The starting design is an 81-residue minibinder directed at the UPF0102 protein H0V76_00770 from Acidobacteriota. All structures and binding effects described here are computed rather than measured.

Target sequence: MLQELGISKQDSRPQRVSSSELGVKGEAMAAKRLEADGYRLVLSNFKVPIGRNTKGVQVTGEIDIVALDGETLCFVEVKTRRKRDFGGPLTAVDRRKQRQITRTARGYRQMFGVWAMPYRFDVVTVVLRKGEPAEIEIVKGFWSEQKFRKQRWSGDNAWSG

Starting design: MSEDDERVVLSREERIDLLILYHRLRFDAITGRLKETGLSREEREELRAMLRRNGRFPLEPGEPISEATVELMRRLLEKYR

Folding the sequences together gives this model.
């Protein structure tokens, strides 16, 4: 995962891995697994403004990995945790995060003019295990844009830029 | 604007390679990172011209594309590796 991942570490503390360092490690493992499963990696760490939250604060959407599965454009969220951390095999990607990724993917498709491409939202879970290989699972199509698409009739349309 | 070039039809794998390169380079252009790619000034200018003409990207199966564009993309692929 080339320098395009663009994920920077917060700092180089040697004793304990911060949660952002855990995420960087998990994303690298996810990228390798995706390639092993035949995905072609396109971009990492894609960011674009997606509006303001309810407190008026600018929100930047981020997609961990953009990849191709055949000709299908995949927007991939990577969830990394240690064994024994809270939750089951797949901790739910919370609805707010799914909505943010969906809006960010719309920005991506607009920016690159790829509205006609088939696309999908995938999740890769990475469970780190002490002394053993990580457990990695790809869940294709974990959610769809239909879940968050507003009716075109209303004036409460969140904006896309 | 480039002149009329011979047009070719790419295989599925070639279309996917081209699509990936196009997205990476366009993202670097938008974020101001093209100079970091090692592209020459002439190559960056050719890329900008290609991007201005890209109203039909990604390519449909069987859609022809100019040989000049393909040659530019091949050169960029070798440098981008």

The binder lays helix 1 across target strands bearing R40, V42, L43, F46 and L68, and against a target helix bearing Y108, M111 and F112. Salt bridges flank this largely hydrophobic patch, joining binder R15 and D17 to target E71 and R40, respectively. Each mutant derives from, and is compared with, the incumbent, the best design so far.

## R12A and R26Q

Binder R12 grazes target G70 and E71, while binder R26 hydrogen-bonds to the target's M111 backbone and rests against F112. Introducing R12A and R26Q into helix 1 decreases predicted affinity, and neither is kept. Q26 preserves the arginine's contacts, whereas A12 makes no lasting ones. Losing positive charge near target E71 may matter, but the mutations are not tested separately.

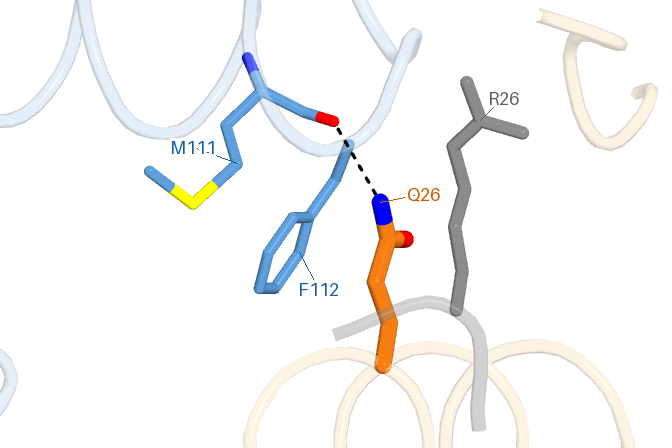
R26Q beside target M111 and F112, with the old side chain gray, the new one orange and target residues blue. Throughout, dashed lines are the polar contacts of just the one model drawn; the text counts only contacts that most of the models share.

## F27Y

Binder F27, in helix 1, lies against target strand residues L43 and F46. When F27Y is applied, binding is expected to strengthen greatly, and this mutant becomes the incumbent. The binder shifts, and Y27 retains the packing while hydrogen-bonding to the target's K47 backbone. The added hydroxyl probably anchors a ring already suited to this surface.

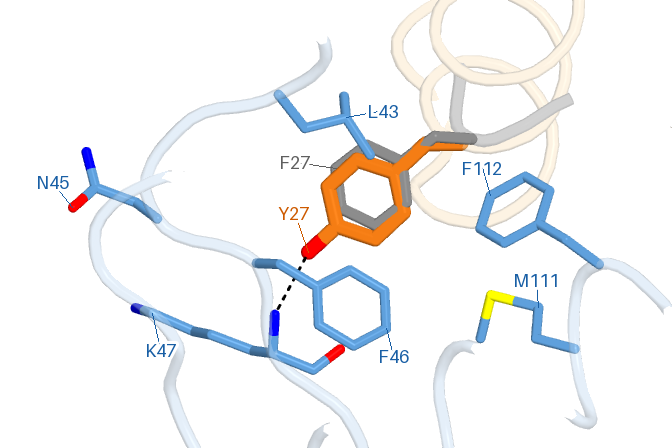
F27Y with target L43, F46 and K47.

## H23V

Binder H23, in helix 1, contacts target V42, Y108 and F112 and hydrogen-bonds to Y108. With H23V, modelled binding holds about steady, so histidine stays. Valine loses the hydrogen bond but touches the same residues plus target L43. Binder Y22 gains packing and a backbone hydrogen bond with target F112, and binder Y27 reaches target M111, plausibly offsetting the loss.

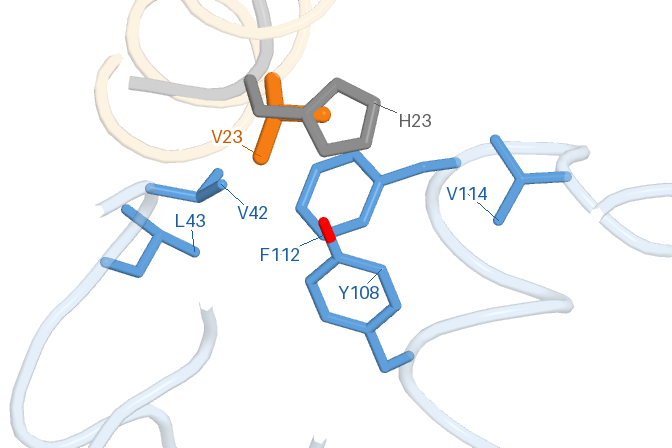
H23V among target V42, L43, Y108 and F112.

## H23R

H23R places a longer, charged side chain where the histidine meets target V42, Y108 and F112. Introducing it lowers predicted affinity, and the incumbent stands. In a shifted pose, R23 still hydrogen-bonds to Y108 but no longer packs against it. This mostly nonpolar site seems to accommodate compact residues better.

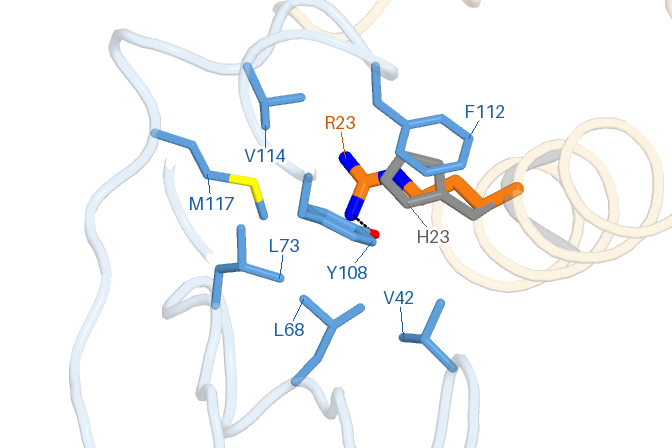
H23R with target V42, Y108 and F112.

## I30T

Binder I30, further along helix 1, leans on target M111. When I30T is applied, binding is predicted to weaken sharply, and isoleucine is retained. The binder moves, and T30 has no stable partner. Threonine is probably too short and polar to cover the methionine.

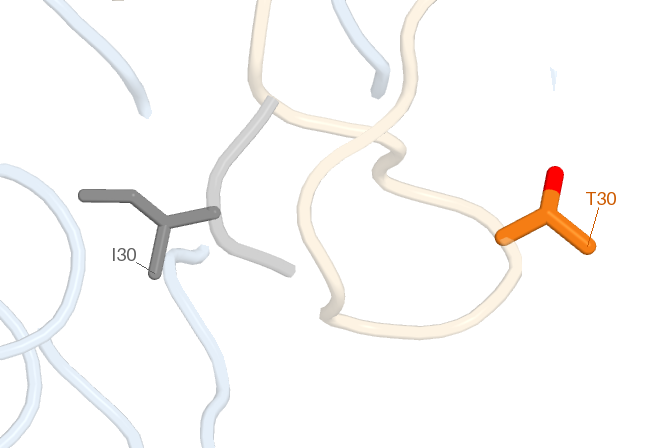
I30T, with the old binder overlaid on the new pose and no target residue near enough to draw.

## E60D

Binder loop residue E60 has no persistent contact with the target. With E60D, computed binding is essentially level, and the mutation is not adopted. D60 also stays clear, so shortening the side chain while conserving its charge presumably matters little.

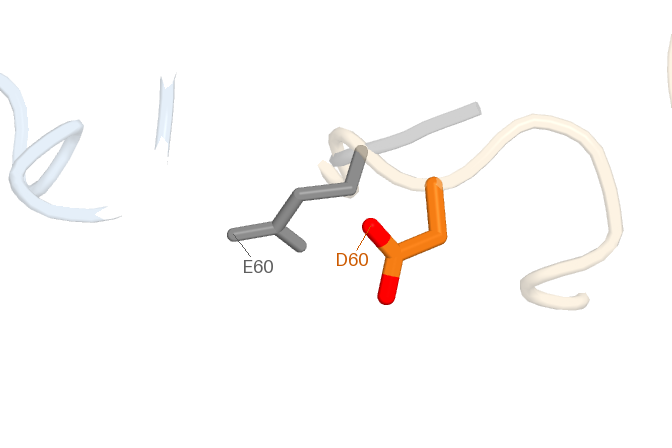
E60D, with the old binder superimposed on the new pose and no target residue within drawing range.

## H23Y and R24N

In helix 1, H23 sits against target V42, Y108 and F112, and binder R24 hydrogen-bonds to the target backbone at L41 and V42. Introducing H23Y and R24N greatly decreases predicted affinity, and both are discarded. The mutant cannot be placed reliably, so its contacts are unknown. Tyrosine may crowd its site and asparagine may fall short of the strand, but neither can be singled out.

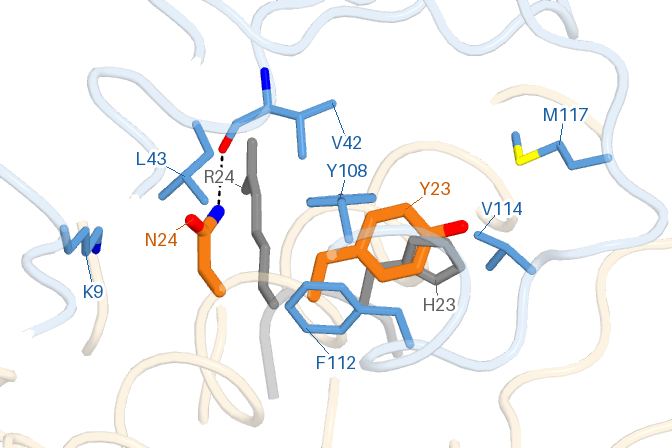
H23Y and R24N with target V42, L43, Y108 and F112.

## R24V

R24V alone replaces the binder arginine that engages the backbone of target L41 and V42. When it is applied, modelled binding weakens, so arginine remains. V24 only brushes target L5, V42 and L43. The likely cost is the lost hydrogen bonding, which a valine side chain cannot supply.

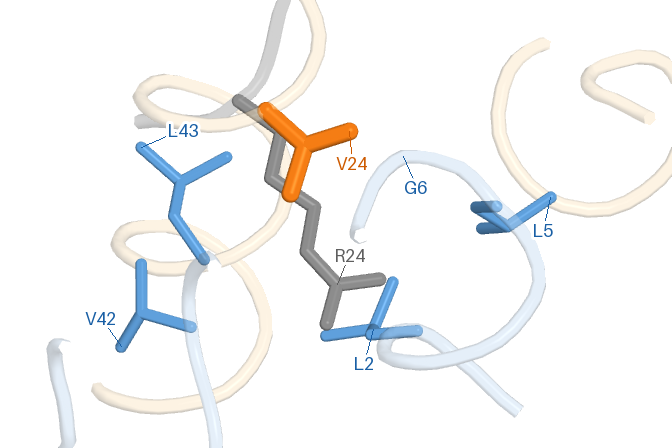
R24V near target L5, V42 and L43, with the old binder overlaid on the new pose.

## E60V and A68S

Neither E60, in the binder's loop, nor A68, in its helix 4, consistently touches the target. With E60V and A68S, predicted binding holds roughly steady, and neither is carried forward. Both new residues also lack stable target contacts, which probably explains the tolerance.

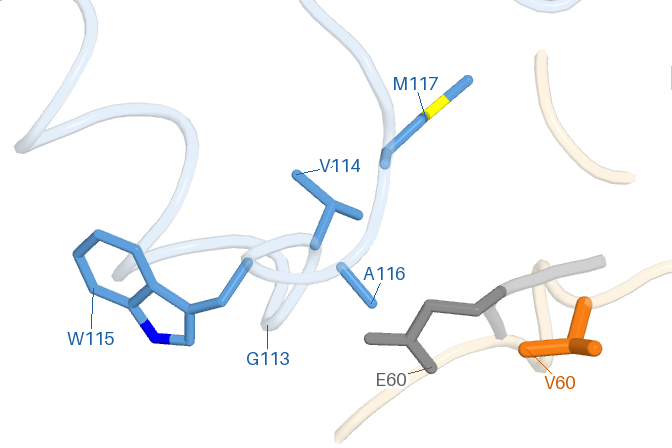
E60V and the target loop from G113 to M117.

## I16W

Binder I16, in helix 1, rests on target R40. Introducing I16W leaves computed affinity about unchanged, and the incumbent stands. The pose adjusts, and tryptophan instead meets target L68, E71 and M117. The larger ring appears to trade one packing arrangement for another without net benefit.

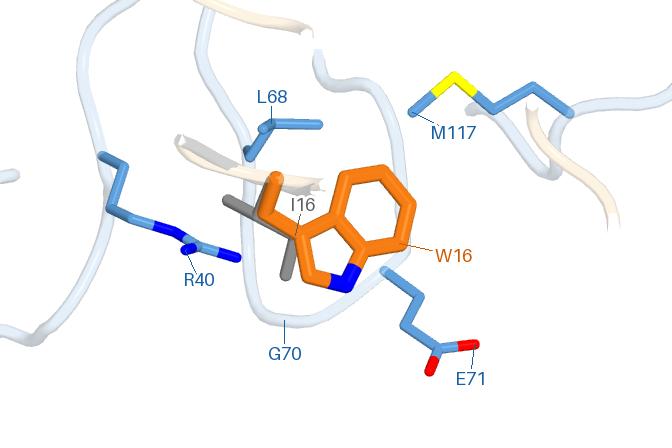
I16W among target R40, L68, E71 and M117.

## L59V

Binder loop residue L59 makes no sustained target contact. When L59V is applied, binding is expected to strengthen, and the mutation joins F27Y in the incumbent. V59 nestles against target loop residues V114 and M117. Although smaller, the β-branched valine may let the binder loop settle closer to this hydrophobic patch.

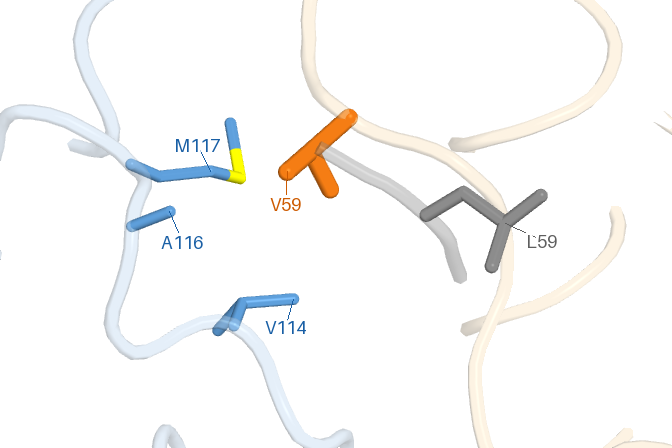
L59V beside target V114, A116 and M117.

## E60R

In the new incumbent, E60 lightly touches target A116. With E60R, modelled binding drops steeply, and glutamate stays. R60 finds no steady partner, and binder V59 loses target M117, although binder I16 gains contact with target R40. Since aspartate and valine are tolerated, albeit before L59V, a long cationic side chain may be unsettling the loop. The contacts alone hardly explain so large an effect.

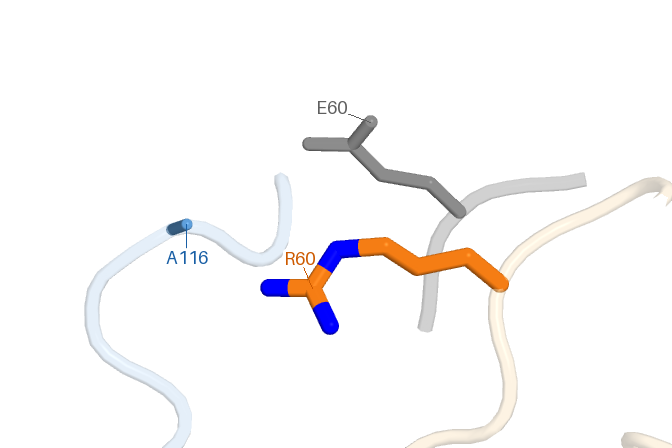
E60R near target A116.

## I20E

Binder I20, in helix 1, fits against target R40, V42 and L68. Introducing I20E greatly reduces predicted affinity, and the mutation is rejected. E20 forms a salt bridge with R40 but leaves V42 and L68. As the pose shifts, binder E13 and I16 gain contacts, while the binder-to-target pairings R12–E71, H23–F112 and R24–V42 break. New charge pairs apparently cannot repay the loss of central hydrophobic packing.

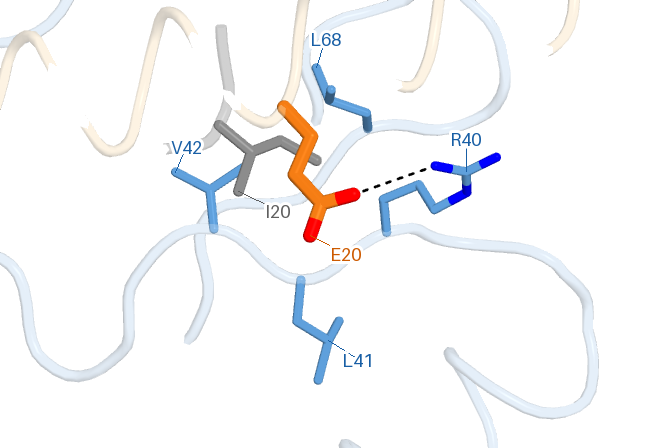
I20E with target R40, V42 and L68.

## R56L

Binder loop residue R56 lies against target G113. When R56L is applied, binding is predicted to weaken, and arginine is kept. L56 disengages, binder R26 loses its hydrogen bond to target M111, and binder V59 leaves target M117, while binder E13 and I16 pick up target R40. The long arginine may help seat the loop side of the interface.

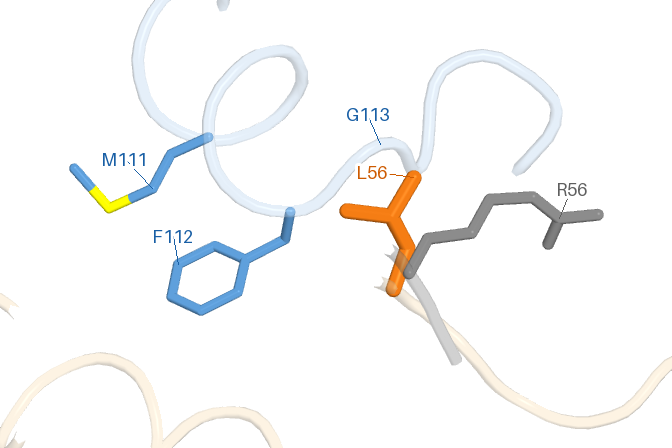
R56L near target M111, F112 and G113.

## R26K and G55P

Binder R26, in helix 1, hydrogen-bonds to the target's M111 backbone and contacts F112, which binder loop residue G55 skims. With R26K and G55P, computed binding rises, and both enter the incumbent. K26 reproduces the arginine's contacts, and P55 only grazes M111 and F112, so the contacts offer little explanation. Proline may stiffen the loop, but neither mutation can be credited alone.

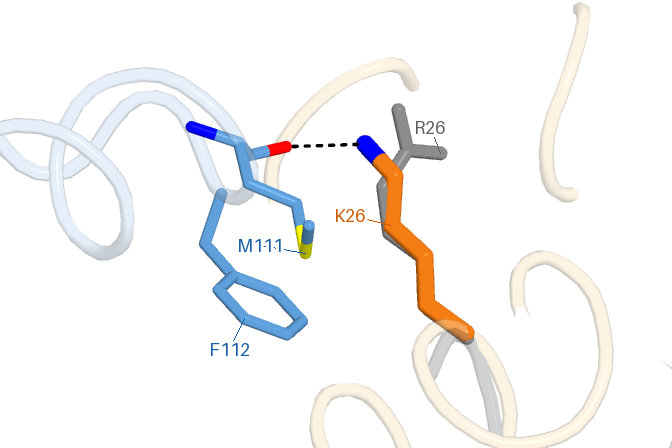
R26K beside target M111 and F112.

## Final design and target preferences

The best design carries R26K, F27Y, G55P and L59V, has a confidently modelled interface, and is predicted to bind far better than the start.

Final design: MSEDDERVVLSREERIDLLILYHRLKYDAITGRLKETGLSREEREELRAMLRRNPRFPVEPGEPISEATVELMRRLLEKYR

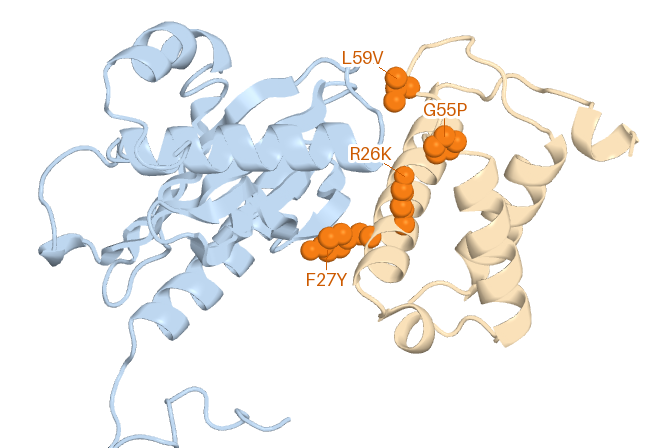
The final complex, with the target pale blue, the binder pale orange and side chains that differ from the start as orange spheres.

The predictions favor a binder helix with hydrophobic I20 over target V42 and L68, hydrophobic I30 on target M111, and Y27 covering target L43 and F46 while hydrogen-bonding to the K47 backbone. Binder position 23 suits compact histidine or valine, and positions 24 and 26 suit long hydrogen-bond donors that reach the target backbone. At the rim, binder R12 and R15 pair with target E71, and binder D17 with target R40. In the binder loop, R56 and V59 are favored against target G113 and M117.

The predictions disfavor charge at binder position 20, a small polar residue at 30, arginine at 23 or 60, and shorter aliphatic replacements for R24 or R56.